Q: The target is an antibiotic biosynthesis monooxygenase from Actinomycetota.

Target sequence: MIVRFWEARVAPGRLDEAVDWVHAHVLEMANQQGALRTELFTADADEATNNPARIVVLMRWAKKSAYLDPVIDTVAIERAHGWDFQSHG

Starting nanobody, numbered sequentially along the chain: QVQLVESGGGLVQPRGSLRLSCAASGFTDKIYSVSWYRQAPGKEREMVSTIYFRYGSTNYSDSVKGRFTISRDNAKNTVYLHMNSLKPEDTAVYYCNAFTPGGRPWGQGTQVTVSS

Predicted structure:
């Protein structure tokens, strides 16, 4: 089983807009392409470490898929990256 | 398949107001967002405003921010564009576009003309 870990850095003050975008463009698209499970997580900005708010999506696949992360076309997301991991249970 | 029909366009004086409607039919329970675009003669189609259906967030192009409001009727499959303080520069064919699992269908458009 493959888990794709996708993380987005959220522009200041735009978390709600970013969540809407990620639900529509990442989570729902992964589900339609056969993801077994998808989960969306948020973290608030951390002023102590100067870290912005973040969104994480975990996508579970039976095997490596042809899924491609969408192009970022919202100002609510400053950047995003994804990585594939092998699940060991 | 989702089908979209725009309505509410017309001739209006500067500083006037107009409400456009985008009525959706078909498999509408899977719409993620609806956007309004516009295209003036000889220009490229440009985004005006978007509303997302899950949490209701909205955005606007700089040219309409503060003058236009996008909204959705929860009881109907209809998205509105409330246009206030209209300017001659707002003259265009206005199109709605839905983001769905099956693609991005367009409506046929409705003409808005702002004249002195």
């Amino acid at each position: 089983m493959i888990v794709r870990f996708w993380e987005a850095r959220v522009a200041p003050g735009r978390l709600d807009e970013a969540v809407d975008w990620v639900h529509a463009h990442v989570l729902e698209m992964a589900n339609q392409q056969g993801a077994l499970r998808t989960e969306l997580f948020t973290a608030d900005a951390d002023e102590a470490t100067n870290n912005p708010a973040r969104i994480v999506v975990l996508m579970r696949w039976a095997k490596k898929s042809a899924y491609l992360d969408p192009v970022i076309d919202t100002v609510a997301i400053e950047r995003a990256h994804g990585w594939d991991f092998q699940s060991h249970g | 398949q989702v089908q979209l029909v725009e309505s509410g366009g017309g001739l209006v004086q500067p500083r006037g107001s107009l409400r456009l409607s985008c009525a959706a039919s078909g498999f509408t329970d899977k719409i993620y967002s609806v956007s309004w675009y516009r295209q003036a003669p000889g220009k490229e189609r440009e985004m005006v405003s978007t509303i997302y259906f899950r949490y209701g967030s909205t955005n606007y192009s700089d040219s309409v921010k503060g003058r236009f409001t996008i909204s959705r009727d929860n009881a109907k499959n209809t998205v509105y564009l409330h246009m206030n303080s209209l300017k001659p520069e707002d003259t265009a064919v206005y199109y709605c576009n839905a983001f769905t699992p099956g693609g991005r269908p367009w409506g046929q458009g409705t003409q808005v003309t702002v004249s002195s």

A: Every structure and every effect on binding described here comes from computation, not experiment.

Q: Does S57E, in the nanobody's CDR2, undermine what the starting design already does well?

A: Yes, it is predicted to undermine it badly, leaving no reliable pose. S57 lies against target E17 and D20 and hydrogen-bonds to D20. Glutamate probably brings a repelling negative charge to this acidic patch. The starting design remains the parent sequence.

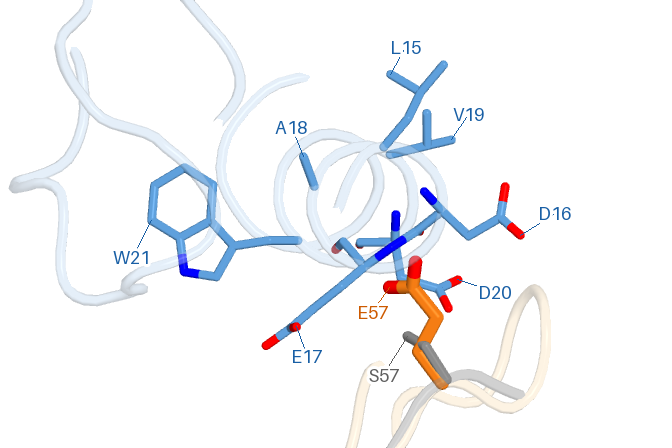
S57E overlaid on the parent's pose near target E17 and D20, with the old side chain gray, the new one orange and target residues blue. Each close-up shows one of several predicted models, with close polar atoms joined by dashes; the text counts only contacts that most of the models share.

Q: Does N59Y, also in CDR2, make the association less stable?

A: No, the predicted association becomes more stable. N59 only grazes target E17. Tyrosine reaches D16, E17 and D20, hydrogen-bonding to D20 and the backbone of D16, so its length and hydroxyl seem to suit this patch. Elsewhere, binder R104 gains a salt bridge to target D73, while binder Y32, Y52 and Y55 lose some packing. N59Y joins the parent sequence.

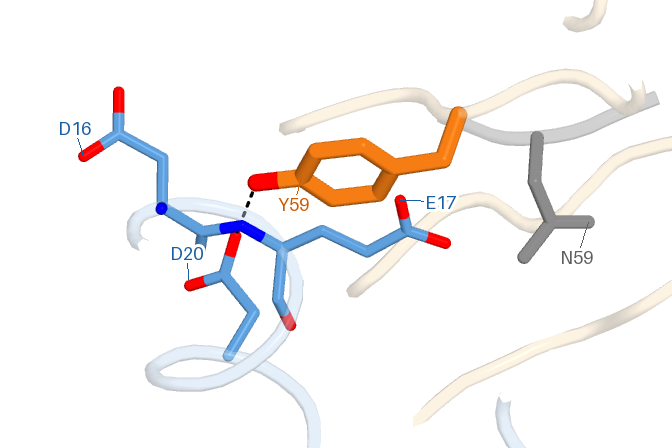
N59Y with target D16, E17 and D20.

Q: Summarise the binding consequence of Y59H+F99V.

A: Sharply reduced predicted binding, with no dependable pose. Histidine may fall short of Y59's hydrogen-bond partners, and valine offers less surface than F99, in CDR3, lays against target A24, H25 and M29. Either could be responsible, and neither is kept.

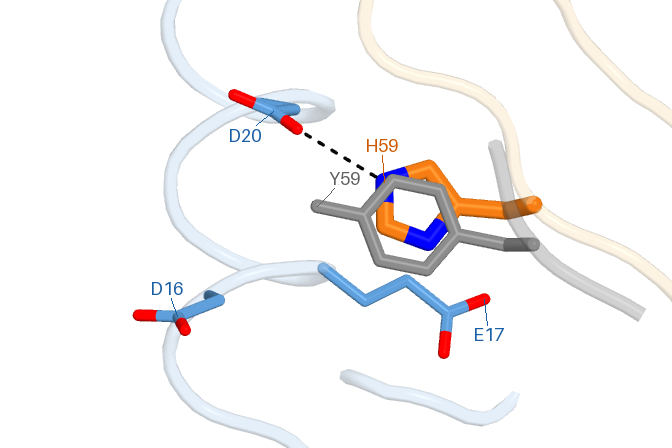
Y59H with target D16, E17 and D20.

Q: Verdict on Y32L+P101F?

A: Beneficial, by prediction. In CDR1, Y32 touches only target E28, whereas leucine also reaches A24. In CDR3, proline meets only target Q32, whereas phenylalanine spreads across E28, M29 and Q32. Broader nonpolar packing on this helical surface plausibly explains the gain, though the credit cannot be divided. Both changes carry forward.

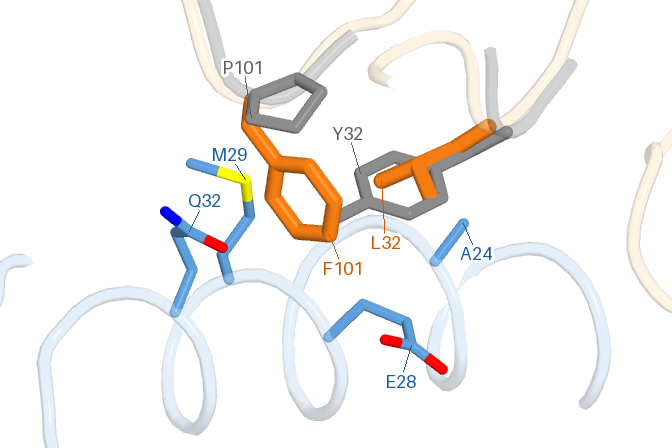
Y32L+P101F with target A24, E28, M29 and Q32.

Q: Is L32M+Y55S favourable or unfavourable for binding?

A: Favourable in the model. Methionine keeps leucine's contacts with target A24 and E28. In CDR2, Y55 has no consistent contact in the parent sequence, while serine hydrogen-bonds to target D20. A small hydroxyl beside that carboxylate may be what helps, but the methionine could contribute too. Both enter the parent sequence.

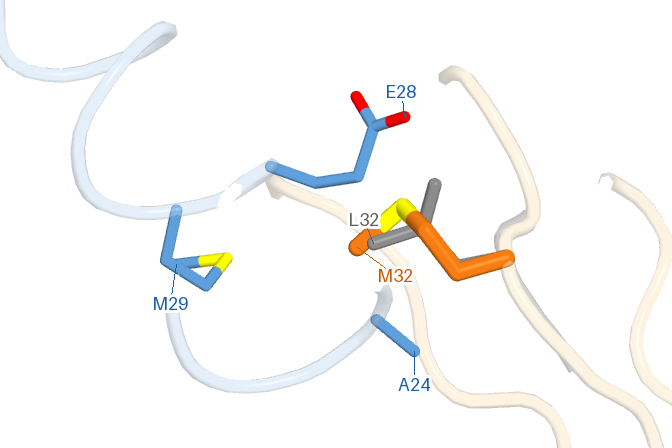
L32M with target A24, E28 and M29.

Q: Does D29F+S57N undermine what the parent sequence does well?

A: No, it is predicted to keep pace. Binder position 29, in CDR1, makes no lasting contact with either side chain. Asparagine at 57 preserves the hydrogen bond to target D20 and adds packing there, so an uncharged polar substitute appears acceptable. Binder F101 trades target E28 for Q33. The parent sequence stands.

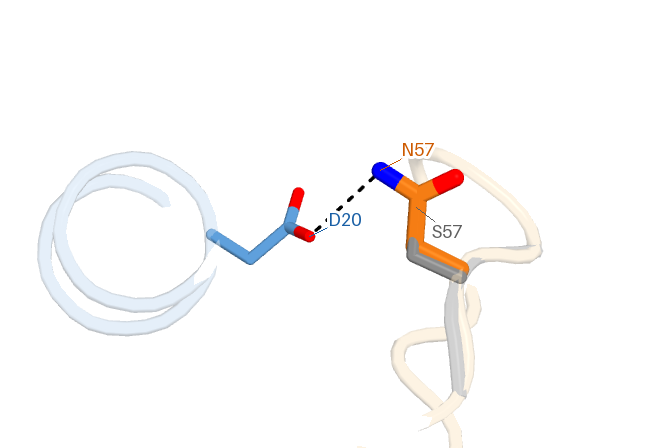
S57N with target D20.

Q: Does Y52I+F101Y make the association less stable?

A: Yes, far less stable in the prediction, which finds no trustworthy pose. Y52, in CDR2, rests against target D20, W21 and A24, and branched isoleucine may not replace its flat ring. Tyrosine at 101 adds a hydroxyl near target M29 that might fit poorly. The effects cannot be separated, and both changes are dropped.

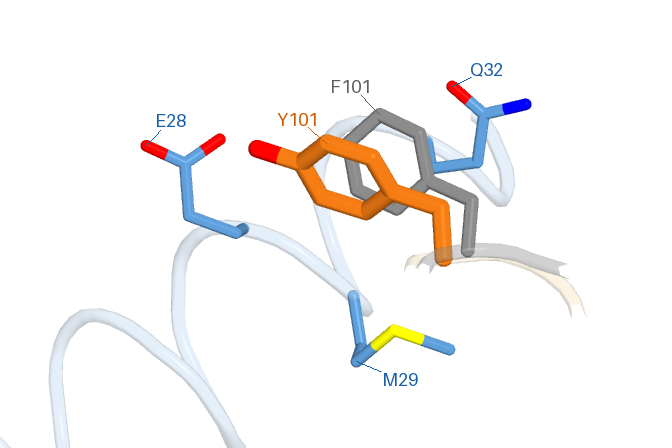
F101Y overlaid on the parent's pose, with target E28, M29 and Q32.

Q: What is the binding consequence of R104N, in CDR3?

A: Greatly reduced binding is predicted, with no convincing pose. R104 forms a salt bridge to D73 in a target loop, and asparagine has neither the charge nor the reach for it. This lone change suggests that the arginine is an important anchor, and R104 stays.

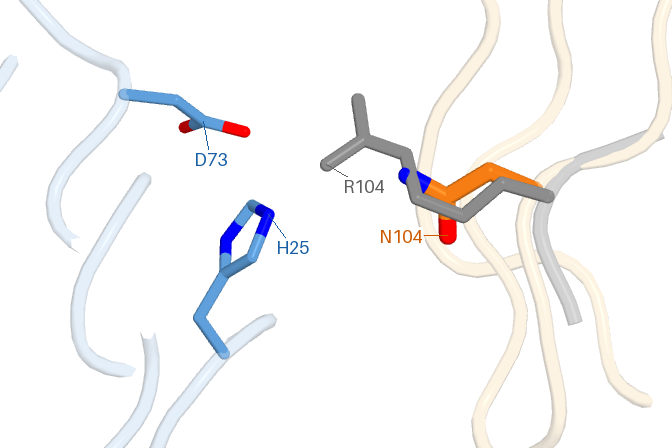
R104N overlaid on the parent's pose, with target H25 and D73.

Q: Verdict on Y52W+F101N?

A: Strongly detrimental in the model, which gives no reliable pose. Tryptophan keeps position 52 aromatic but may be too bulky beside target W21 and A24. Asparagine removes the ring that covers target E28, M29 and Q32. Either might cause the loss, so neither is carried forward.

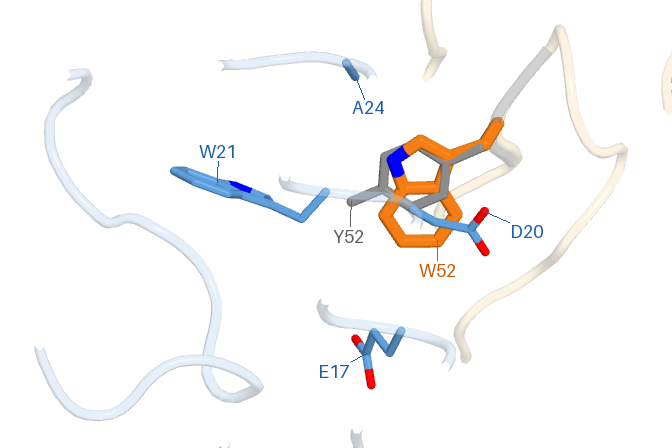
Y52W overlaid on the parent's pose, with target D20, W21 and A24.

Q: Is Y52K+Y59S favourable or unfavourable?

A: Very unfavourable by prediction, without a credible pose. Lysine might seem a match for target D20, but it gives up the ring against W21 and A24. Serine is probably too short for Y59's hydrogen bonds to target D20 and the backbone of D16 and E17. The parent sequence keeps both tyrosines.

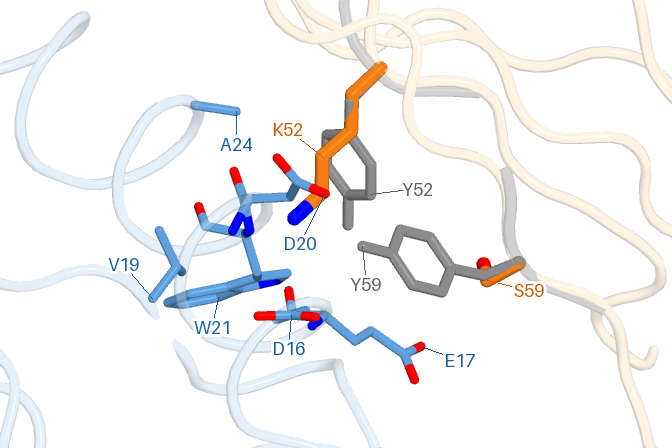
Y52K+Y59S overlaid on the parent's pose, with target D16, E17, D20, W21 and A24.

Q: Does R54T+S57G, both in CDR2, undermine the parent sequence's hold on the target?

A: No, it holds level in the prediction. R54 forms a salt bridge with target D20 and leans on H23, while threonine lies against A24 and E28 instead. Glycine loses serine's hydrogen bond and only brushes D20, and binder Y59 picks up packing on target D16. The new contacts may offset the losses, or those two bonds may contribute little. Neither change is adopted.

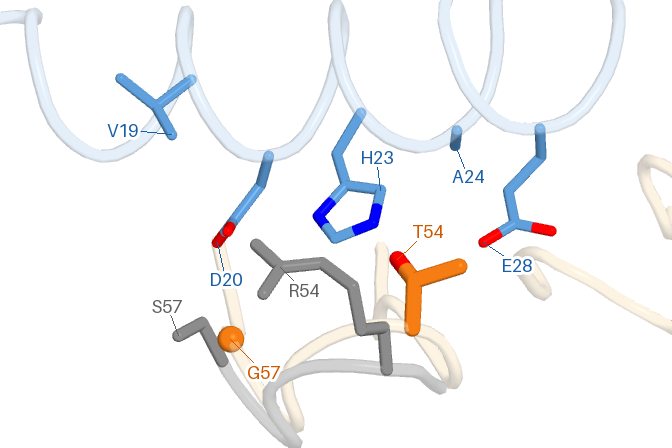
R54T+S57G with target D20, H23, A24 and E28.

Q: Does F99Y make the association less stable?

A: No, predicted stability is about the same. Both rings sit against target A24, H25 and M29, and the added hydroxyl finds no hydrogen-bond partner on the target. The parent sequence retains F99.

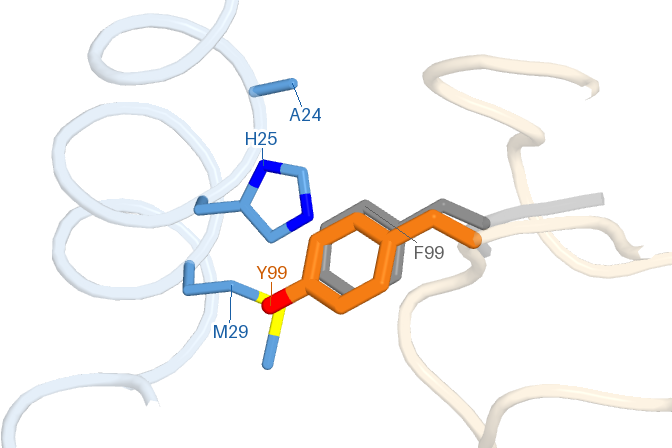
F99Y with target A24, H25 and M29.

Q: Summarise the binding consequence of Y52M+F101S.

A: Much weaker predicted binding, with no settled pose. Flexible methionine replaces the ring beside target W21, and little serine is unlikely to span target E28, M29 and Q32. Losing aromatic packing at one or both sites is the likely cause. Both changes are discarded.

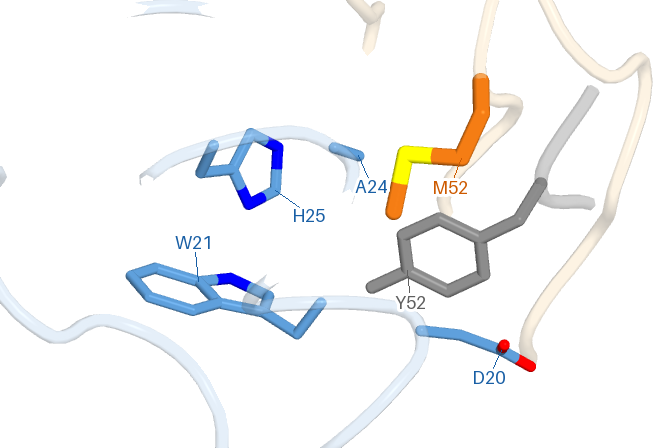
Y52M with target D20, W21, A24 and H25.

Q: Verdict on K30R, in CDR1?

A: Neutral, as modelled. K30 forms a salt bridge with target E28, while arginine makes no persistent contact despite its similar charge. That bridge therefore seems to add little. The parent sequence is unchanged.

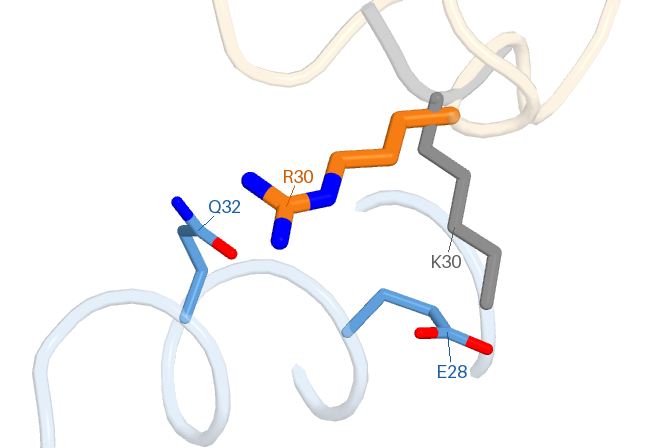
K30R with target E28 and Q32.

Q: Is F99Q favourable or unfavourable?

A: Neither; it looks neutral in the prediction. Glutamine still lies against target A24 and H25, and hydrogen-bonds to H25 and the backbone of A24. Binder positions 99 and 101 both lose contact with target M29. Polar bonds apparently compensate for the lost packing, so position 99 need not be aromatic. F99 stays.

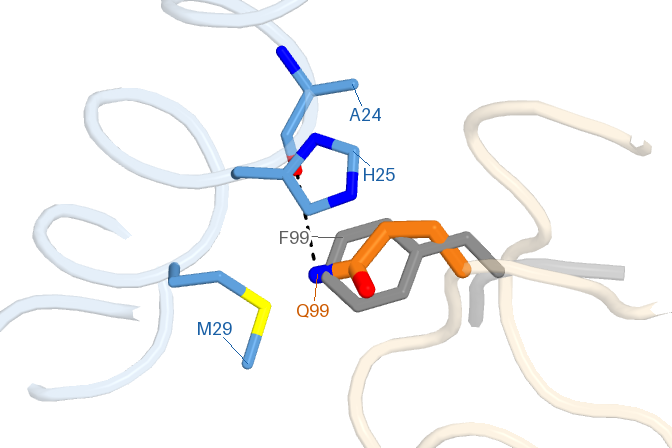
F99Q with target A24, H25 and M29.

Q: Does Y52S+R104M undermine what the parent sequence does well?

A: Yes, severely, according to the model, and no dependable pose emerges. Serine removes the ring against target D20, W21 and A24, and uncharged methionine cannot form the salt bridge to target D73. Since R104N alone has a similar predicted effect, losing the arginine may be enough. Neither change is kept.

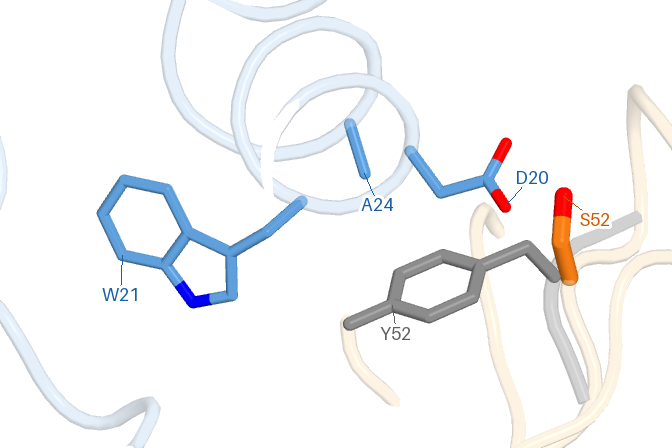
Y52S overlaid on the parent's pose, with target D20, W21 and A24.

Q: Which design comes out best overall?

A: The parent sequence carrying Y32M+Y55S+N59Y+P101F, which has a confidently modelled interface and far better predicted binding than the start.

Final sequence: QVQLVESGGGLVQPRGSLRLSCAASGFTDKIMSVSWYRQAPGKEREMVSTIYFRSGSTYYSDSVKGRFTISRDNAKNTVYLHMNSLKPEDTAVYYCNAFTFGGRPWGQGTQVTVSS

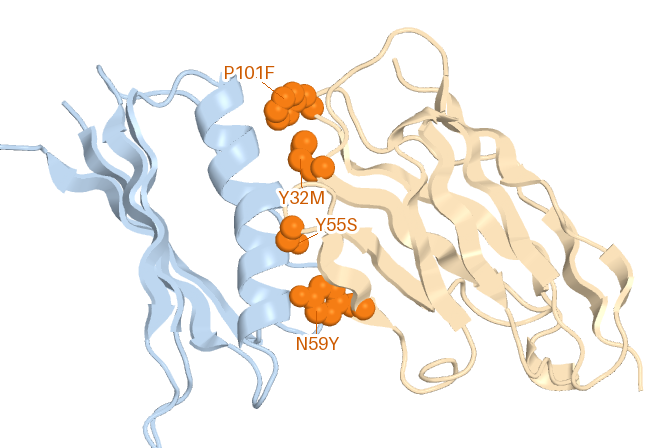
The final complex, with the target pale blue, the binder pale orange and side chains that differ from the start as orange spheres.

Q: What does this target want from a binder?

A: The predictions favour covering its helical surface from D16 to Q32 while reaching D73 in a loop. The clearest single changes point to tyrosine at binder position 59, hydrogen-bonding around target D16, E17 and D20, and arginine at 104, pairing with D73.

Paired changes support a small hydroxyl at binder position 55 beside target D20, methionine or leucine at 32 against target A24 and E28, and phenylalanine at 101 across target E28, M29 and Q32. Tyrosine at 52, against target W21, looks worth keeping, although it is never changed alone. Binder position 99 accepts phenylalanine, tyrosine or glutamine, and positions 29, 30, 54 and 57 show some latitude.

The predictions argue against an acidic residue at binder position 57, against losing the positive charge at 104 and, less certainly, against replacing the rings at 52, 59 and 101.